Client: The site on this target sets a mixed chemical problem. Oily side chains (Val75, Met79, Val90, Val92, Ile93) lie among acids (Asp91, Asp103) and bases (Lys72, Arg76, Lys99, Lys126), so a binder has to bury grease and match charges of both signs within a small area. The target is RsmD, the 16S rRNA (guanine(966)-N(2))-methyltransferase, from a candidate-phylum bacterium; the sequence may be only one domain of it.
Target sequence: MRIIGGIYKGYEIKMPKGIRPTSGLVKESIFNIIGNRILGAKVLDLFCGSGAIGLEALSRGAQSATFVEKNKRVVRVLMKNIKKLGCSDVDVISMDAMKLSLDSTYDIIFADPPYDMGYLERLIRKFNKSGKILVIEHSIRERLDVGETRRYGDTLVTYIWNL
The binder is a nanobody, numbered straight along its chain.
Starting binder sequence: EVQLVESGGGLVEAGGSLRLSCVASGLTLSNYNIAWFRQVPGQEREFVSHINWKSGTTYYADSVKGRFTISRDNAKNAMYLQMNELKPDDTAVYYCAASPKESPVIGLDDEYDFWGQGTQVTVSS

Structure prediction before any mutation:
């Protein structure tokens, strides 16, 4: 997968085995919808995987990114991607996002929890005071009654503004 | 030559408080990412808290948030863990740790090169 825009445009991101990547189409749409809100933003990338979303945010002018990923092997791939890009202002946390508490508030929180595992309501409740905007990638099989939702095949992206 | 020396553990009743201290020699803690971990015998080390050396940003396990506070005192070359509202589930050996890495993976114990000897905290019900 490649960085689509910003200062790292065209760099290739290593993808860990067995992890579903966010499609380039979905990633481009997310950042088009967020628009200039990414500039100078403090970003939190929950369930971040390879870091594709959080790294795209940094490329497009986010001030900082905090990455949370439970799987140690996936975290090691993320660290190689960060090193390759030479990113600064990055924190990486290897923990279950549902067992982590954060003192900071963020401008934008991205979350791509495992599909169909019942995370969505818990995630929203846990992080609703931790940031201004919550962007959740989830399955068409999992409904949310809040926010604005866009559909990309079997994937939904829900935006919860002004938290 | 680098040493982290812990103190402040002990036996306390549920609801009580303890303050753990960790004093460093052979390194300047203000240049290091610092953390507390804990371990129950027969289990893996568990992340408790971390301070990012550069930003001062703190991270906590959800199980201790609001009750525990990580801090440092650069003048004394020391770090602390203030533990309030202690519960029996907080019983463990507590370790201070420091990483020379600029950006360690927070929560992974092999990212921290320097460790204290551990201090026992026992919370009675």
């Amino acid at each position: 997968m490649r960085i689509i825009g910003g200062i790292y445009k065209g760099y290739e991101i290593k993808m860990p085995k067995g992890i579903r990547p966010t499609s380039g189409l979905v990633k481009e749409s997310i950042f088009n919808i967020i628009g200039n809100r990414i500039l100078g933003a403090k970003v939190l990338d929950l369930f971040c995987g390879s870091g594709a979303i959080g790294l795209e945010a940094l490329s497009r002018g986010a001030q900082s990114a905090t990455f949370v990923e439970k799987n140690k092997r996936v975290v090691r791939v993320l660290m190689k991607n960060i090193k390759k890009l030479g990113c600064s202002d990055v924190d990486v946390i290897s923990m279950d996002a549902m067992k982590l508490s954060l003192d900071s508030t963020y401008d934008i929180i991205f979350a791509d929890p495992p599909y169909d595992m019942g995370y969505l309501e818990r995630l929203i409740r846990k992080f609703n005071k931790s940031g201004k905007i919550l962007v959740i990638e989830h399955s068409i099989r999992e409904r949310l009654d809040v926010g604005e939702t866009r559909r990309y095949g079997d994937t939904l992206v829900t935006y919860i503004w002004n938290l | 030559e680098v040493q982290l020396v812990e103190s402040g553990g002990g036996l306390v009743e549920a609801g009580g408080s303890l303050r753990l201290s960790c004093v460093a020699s052979g390194l300047t803690l203000s240049n290091y990412n610092i953390a507390w971990f804990r371990q129950v015998p027969g289990q893996e080390r568990e992340f408790v808290s971390h301070i990012n050396w550069k930003s001062g940003t703190t991270y906590y396990a959800d199980s201790v948030k609001g009750r525990f506070t990580i801090s440092r005192d650069n003048a004394k070359n020391a770090m602390y863990l203030q533990m309030n509202e202690l519960k029996p589930d907080d019983t463990a050996v507590y370790y201070c740790a420091a990483s020379p890495k600029e950006s360690p993976v927070i929560g992974l114990d092999d990212e921290y090169d320097f460790w204290g000897q551990g201090t026992q905290v026992t919370v009675s019900s």

Consultant: Everything here, structures and effects alike, is what a structure prediction model expects, and real binding may differ. In the starting model, the third binding loop (CDR3) lays Val105 and Ile106 against the target's oily strand and helix, and Ile106 also pairs backbone to backbone with the target's Val92 and Ser94. From the second loop (CDR2), the binder's Asn52 and Tyr59 hydrogen-bond to the target's Asp91, and Thr58 to its Asp103. Framework residues Tyr60, Asp62 and Lys65 hold the edge around Lys99, Ser101 and Asp103.

Client: Take threonine 57 to asparagine first. Thr57 is in CDR2 and only grazes the target's Ser104. What does the mutation do?

Consultant: This candidate scores level with the parent sequence, which stays as it is. Asn57 gains a hydrogen bond to the target's Asp91, while the binder's Asp110 loses its salt bridge with Arg76. Asp91 already has polar partners in Asn52 and Tyr59, so one more probably adds little.

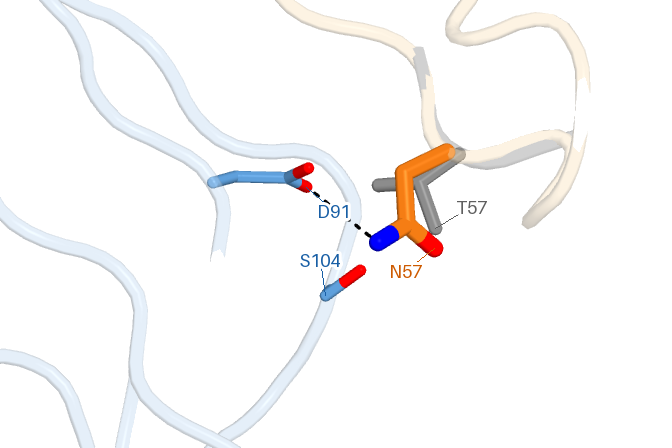
Threonine 57 to asparagine, with the old side chain in gray, the new one in orange and the target's Asp91 and Ser104 in blue. In every panel, a dashed line is a polar contact in that particular model; the description keeps to bonds found in a majority of the models.

Client: Next is lysine 101 to arginine, in CDR3. Lys101 has no steady contact with the target.

Consultant: The mutation is predicted to be advantageous, and the candidate becomes the new parent sequence. Arg101 makes no steady contact either. Elsewhere, the binder's Tyr59 now also reaches the target's Thr66, and the Asp110 salt bridge with Arg76 is absent. Both side chains are positively charged, and the contacts don't explain directly why arginine is favored.

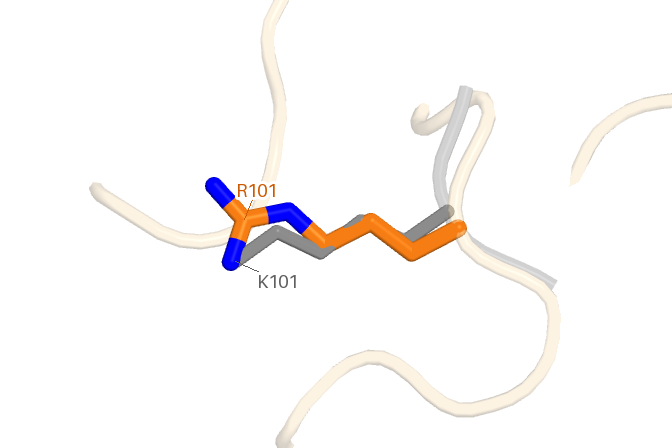
Lysine 101 to arginine, with no target residue close enough to be drawn.

Client: With arginine 101 in place, what about asparagine 52 to serine? Asn52 sits in CDR2 and hydrogen-bonds to the target's Asp91.

Consultant: By the model, it is neither more nor less likely to bind than the parent sequence, which is kept. Ser52 is shorter but still polar, and it keeps a hydrogen bond to Asp91. That probably accounts for the even result.

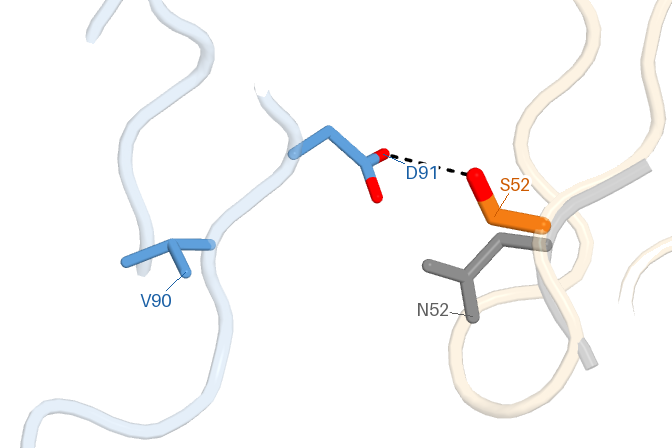
Asparagine 52 to serine, beside the target's Val90 and Asp91.

Client: Suppose asparagine 52 to serine is combined with lysine 54 to arginine. Lys54, also in CDR2, comes just within reach of the target's Asp89.

Consultant: The pair is predicted to be tolerated, with no real change, so the parent sequence stands. Ser52 again bonds to Asp91, and Arg54 settles into no steady contact. Since position 54 keeps its positive charge near an acid, a small effect is reasonable.

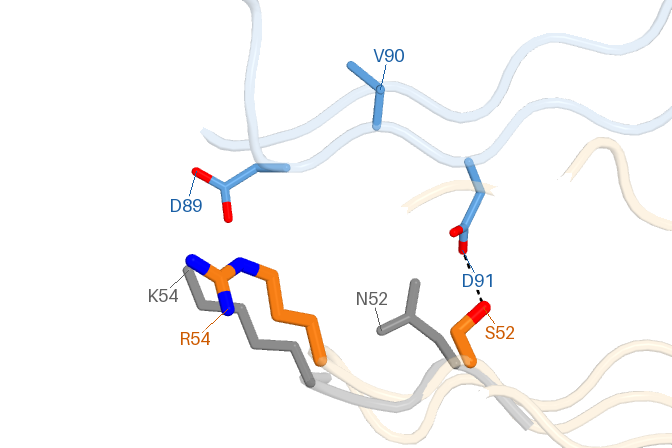
Asparagine 52 to serine with lysine 54 to arginine, near the target's Asp89, Val90 and Asp91.

Client: Now a double mutation at the end of CDR2: threonine 58 to lysine and tyrosine 59 to lysine. Thr58 hydrogen-bonds to the target's Asp103. Tyr59 bonds to Thr66 and Asp91 and lies against Ile93 and Leu102.

Consultant: This candidate scores far below the parent sequence, which remains. Both lysines are left with only glancing contact to Asp103, and Asn52 loses its bond to Asp91 as well. The Asp110 salt bridge with Arg76 returns, without rescuing the prediction. A likely reason is that lysine offers positive charge but no aromatic ring to cover Ile93 and Leu102. The two mutations came together, so their shares can't be separated.

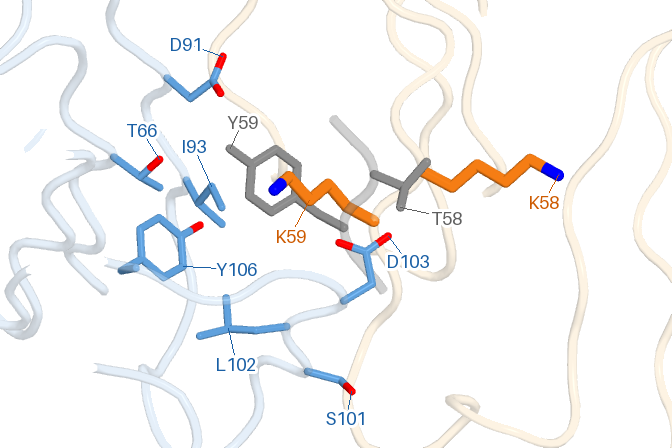
Threonine 58 to lysine and tyrosine 59 to lysine, among the target's Thr66, Asp91, Ile93, Ser101, Leu102, Asp103 and Tyr106.

Client: In CDR3, consider valine 105 to serine. Val105 nestles against the target's Val75, Met79 and Ser94.

Consultant: The mutation is predicted to be severely damaging, and the parent sequence is unchanged. The model can't place this complex reliably, so no new contacts can be read. Serine is smaller and polar, and it probably can't replace the oily contact valine makes with Val75 and Met79.

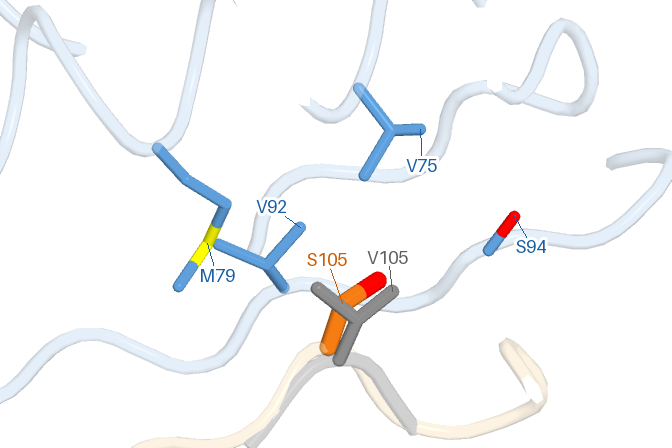
Valine 105 to serine, facing the target's Val75, Met79, Val92 and Ser94.

Client: One residue earlier is proline 104 to threonine. Pro104 lightly brushes the target's Val92.

Consultant: It scores about even, so the parent sequence holds its place. Thr104 brushes Val92 just as lightly, and the Asp110 salt bridge with Arg76 reappears. A side chain with so little contact probably has little to lose.

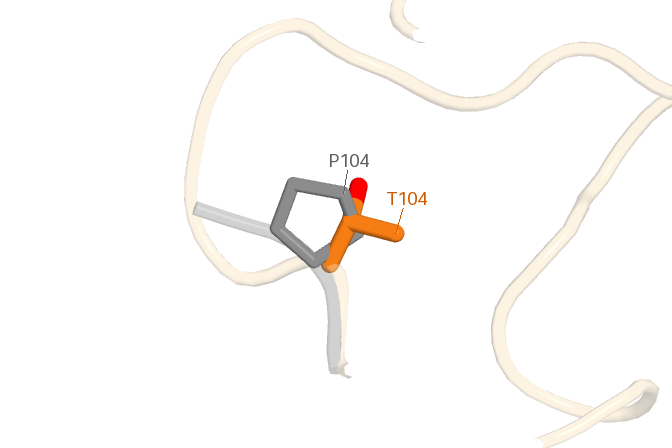
Proline 104 to threonine, with no target residue close enough to be drawn.

Client: Leucine 108 to lysine puts a charge near the end of CDR3. Leu108 rests on the target's Lys72 and Ser94.

Consultant: The model tolerates it, with no clear gain or loss, and the parent sequence is retained. Lys108 still lies against Ser94 but no longer against Lys72. The two lysines carry like charges, which may explain that lost contact. The rest of the interface seems able to absorb it.

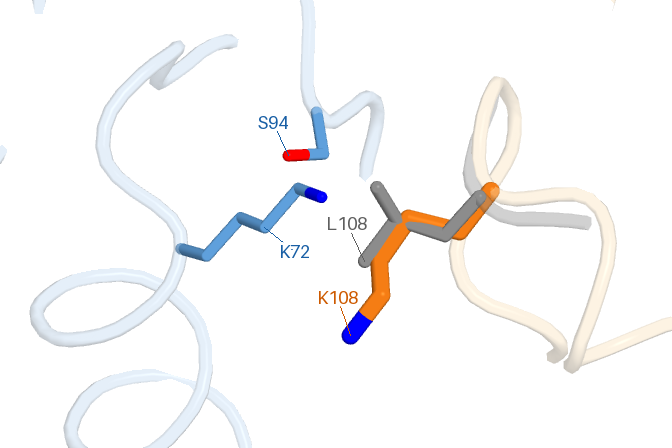
Leucine 108 to lysine, by the target's Lys72 and Ser94.

Client: Back in CDR2, how does lysine 54 to tyrosine fare? Lys54 just reaches the target's Asp89.

Consultant: This one is predicted to bind worse than the parent sequence, which is kept. Tyr54 skims Asp89, Val90 and Asp91 without a firm contact, and the neighboring Tyr59 loses its hydrogen bond to Thr66. Tyrosine also gives up a positive charge near Asp89, which arginine at this position preserved. That may be part of the cost.

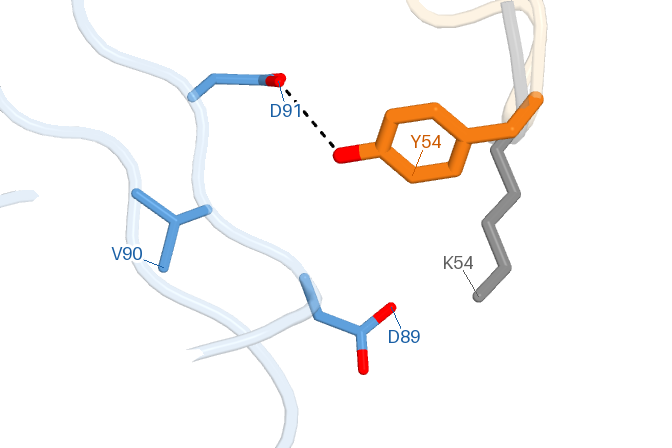
Lysine 54 to tyrosine, near the target's Asp89, Val90 and Asp91.

Client: Then there is a double mutation in the core of CDR3: valine 105 to glycine and isoleucine 106 to tyrosine. Val105 covers the target's Val75, Met79 and Ser94. Ile106 covers Asp91 and Ile93 and pairs through its backbone with Val92 and Ser94.

Consultant: The candidate is much less likely to bind, by the model, so the parent sequence stays. Neither new residue has a dependable position. Glycine has no side chain to fill valine's place, and tyrosine is much bulkier than isoleucine. Either change could be harmful, and this test can't divide the blame.

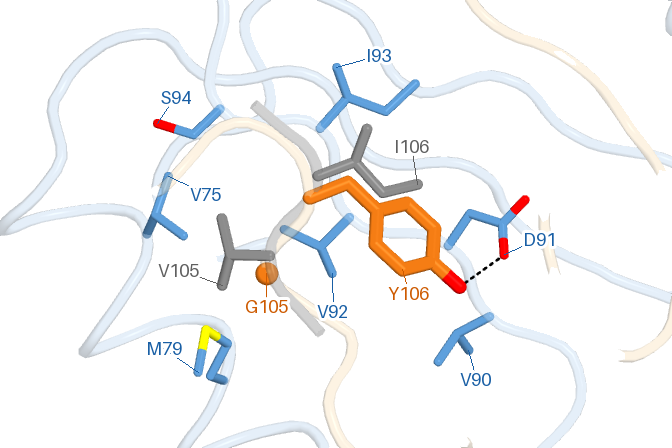
Valine 105 to glycine and isoleucine 106 to tyrosine, against the target's Val75, Met79, Val90, Asp91, Val92, Ile93 and Ser94.

Client: What of glycine 107 to glutamine, just after that pair? Gly107 comes close only to the target's Ser94.

Consultant: A large drop is predicted, and the parent sequence remains, although the contacts look richer. Gln107 hydrogen-bonds to Ser94 and touches Ile93 and Met95. The binder's Lys54, Asp62 and Lys65 also gain polar contacts. The contact list therefore doesn't explain the result. One possibility is that a large side chain crowds a spot where glycine fits.

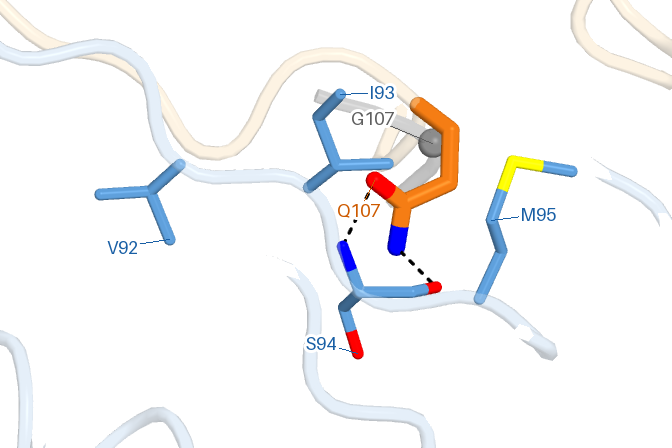
Glycine 107 to glutamine, by the target's Val92, Ile93, Ser94 and Met95.

Client: Isoleucine 106 to phenylalanine keeps the position oily. Ile106 lies on the target's Asp91 and Ile93, with backbone pairing to Val92 and Ser94.

Consultant: Even so, it scores far below the parent sequence, which isn't replaced. Phe106 keeps all of those contacts, and Pro104 gains some, but Tyr59 lets go of Thr66 and Val105 loses Ser94. The aromatic ring is larger than isoleucine's side chain, and it may push neighboring residues out of place.

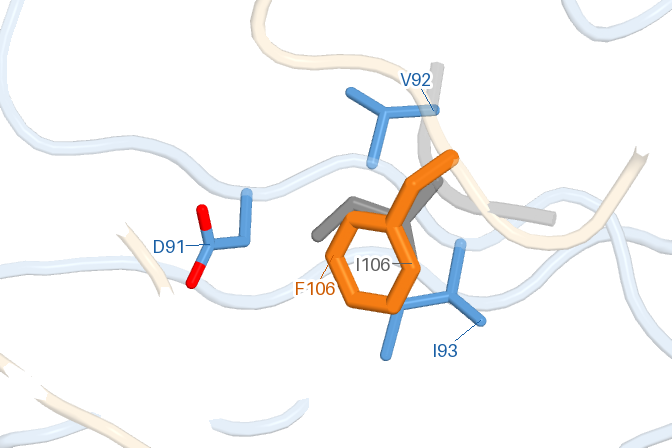
Isoleucine 106 to phenylalanine, against the target's Asp91, Val92 and Ile93.

Client: And isoleucine 106 to serine, which goes smaller and polar at the same position?

Consultant: That is predicted to be heavily damaging too, and the parent sequence stands. Ser106 keeps the backbone pairing with Val92 but loses the one with Ser94, along with the contact on Asp91 and Ile93. Val105 also pulls away from Val75 and Ser94. Serine is probably too small and too polar to fill isoleucine's place.

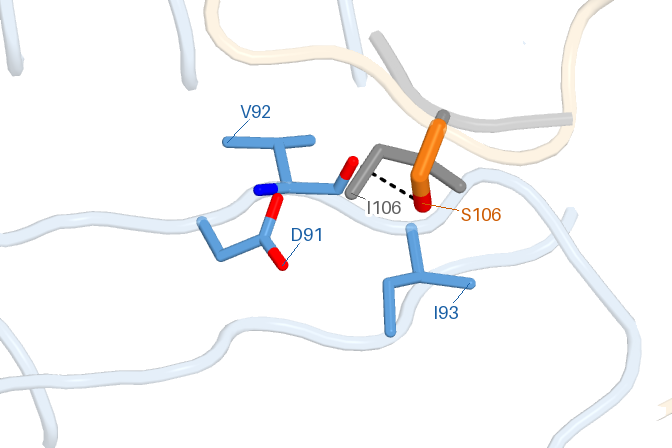
Isoleucine 106 to serine, against the target's Asp91, Val92 and Ile93.

Client: Proline 104 to valine returns to the residue that lightly brushes the target's Val92.

Consultant: No meaningful change is expected, and the parent sequence is kept. Val104 meets Val92 as faintly as proline did. As with threonine here, the side chain seems too loosely engaged to matter much.

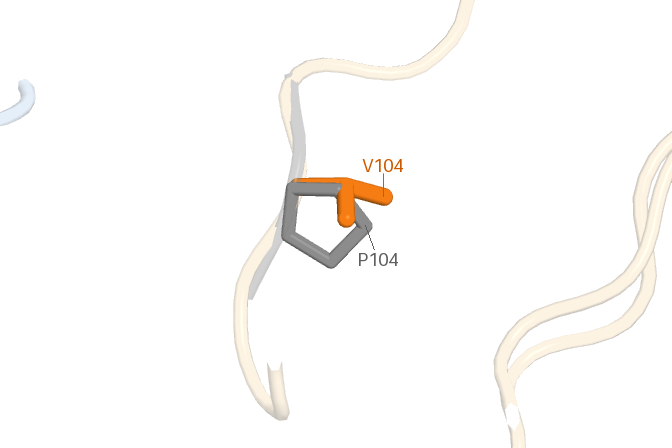
Proline 104 to valine, with no target residue close enough to be drawn.

Client: Now a pair spanning two loops: asparagine 52 to arginine in CDR2 and serine 103 to isoleucine in CDR3. Asn52 hydrogen-bonds to the target's Asp91, and Ser103 only skims Met79 and Val90.

Consultant: The pair is predicted to bind better, and it becomes the new parent sequence. Arg52 forms a salt bridge with Asp91 and a hydrogen bond to the backbone of Val90, while Ile103 settles against Val90. Asp110 and Glu111 both bridge to Arg76, though Tyr59 loses Thr66 and Ile106 loses Asp91. Opposite charges at 52 and an oily match at 103 are both plausible reasons, but neither mutation was tried alone.

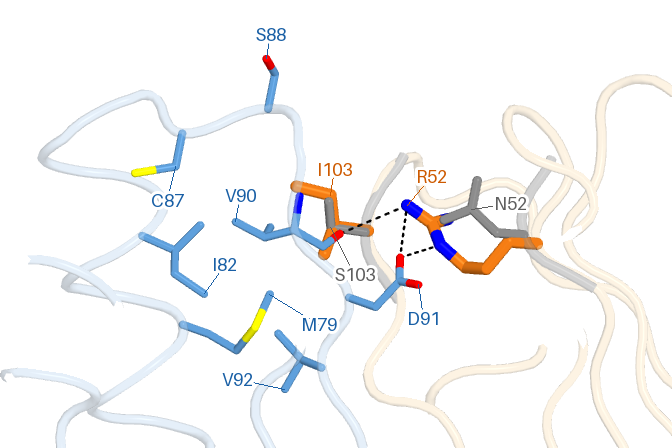
Asparagine 52 to arginine and serine 103 to isoleucine, near the target's Met79, Ile82, Cys87, Ser88, Val90, Asp91 and Val92.

Client: On that new parent sequence, try valine 105 to leucine with glutamate 111 to arginine. Val105 touches the target's Val75, Met79, Val92 and Ser94, and Glu111 forms a salt bridge with Arg76.

Consultant: The model rates this candidate far lower, so the parent sequence is unchanged. Leu105 keeps the oily contacts but loses Ser94, and Arg111 now sits close to Arg76. Setting two positive charges side by side is an obvious suspect, but the extra bulk of leucine could contribute, and the test doesn't separate them.

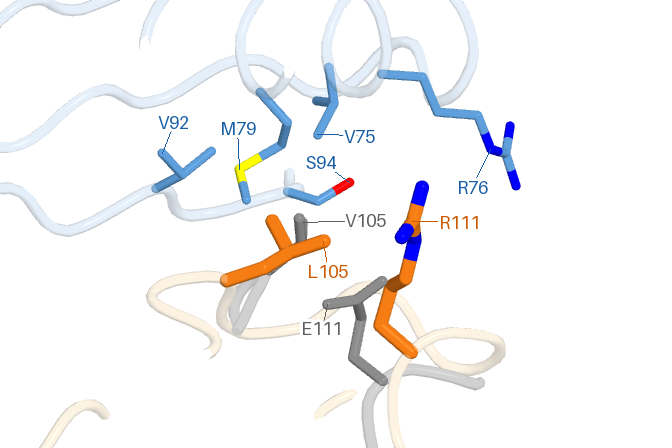
Valine 105 to leucine and glutamate 111 to arginine, near the target's Val75, Arg76, Met79, Val92 and Ser94.

Client: Last, tryptophan 53 to arginine, in CDR2. Trp53 has no steady contact with the target.

Consultant: The mutation is predicted to be advantageous, and the candidate replaces the parent sequence. Arg53 makes no steady contact either, so the interface doesn't explain the gain.

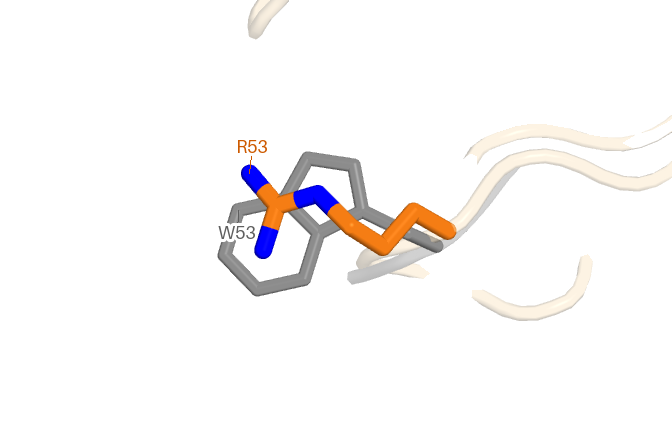
Tryptophan 53 to arginine, with no target residue close enough to be drawn.

Client: Which design comes out on top overall, then?

Consultant: It is this last candidate, which carries arginine 52, arginine 53, arginine 101 and isoleucine 103. It scores far above the starting design, and the model is confident of its interface.
Final binder sequence: EVQLVESGGGLVEAGGSLRLSCVASGLTLSNYNIAWFRQVPGQEREFVSHIRRKSGTTYYADSVKGRFTISRDNAKNAMYLQMNELKPDDTAVYYCAASPREIPVIGLDDEYDFWGQGTQVTVSS

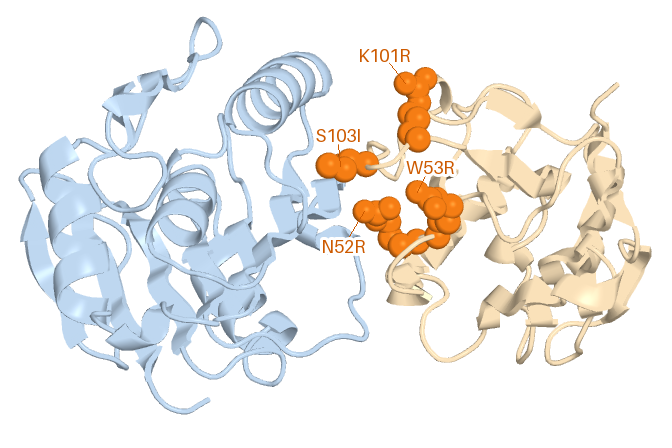
The whole final complex, with the target in pale blue, the binder in pale orange and the side chains that differ from the start as orange spheres.

Client: What does this target want from a binder?

Consultant: The predictions favor a compact, oily CDR3 tip. Position 106 wants isoleucine: serine and phenylalanine each fail there alone, so neither a small polar side chain nor a bulky ring suits it. Position 105 wants valine to cover the target's Val75 and Met79. Serine alone is badly damaging, while glycine and leucine failed only in company, so their own effects are less certain. Glycine is best left at 107, since glutamine scores far worse despite added contacts.

Around that core, charge and polarity should answer the target's Asp91. Asparagine or serine at 52 serves, and arginine there, paired with isoleucine at 103 against Val90, is predicted to do better, though the credit is shared. Threonine 58 and tyrosine 59 are worth keeping, because replacing both with lysine is costly. Position 54 tolerates arginine in place of lysine, but not tyrosine.

Near the target's Arg76, an acid at 111 is the sensible choice and a positive charge a risk, although that warning comes from a paired test. The salt bridge from Asp110 comes and goes without tracking the predictions, so it is a poor guide. Positions 57, 104 and 108 look forgiving for the changes tried. Arginine at 53 and 101 is favored without a visible contact to explain it, so those two gains are observations from the model, not rules.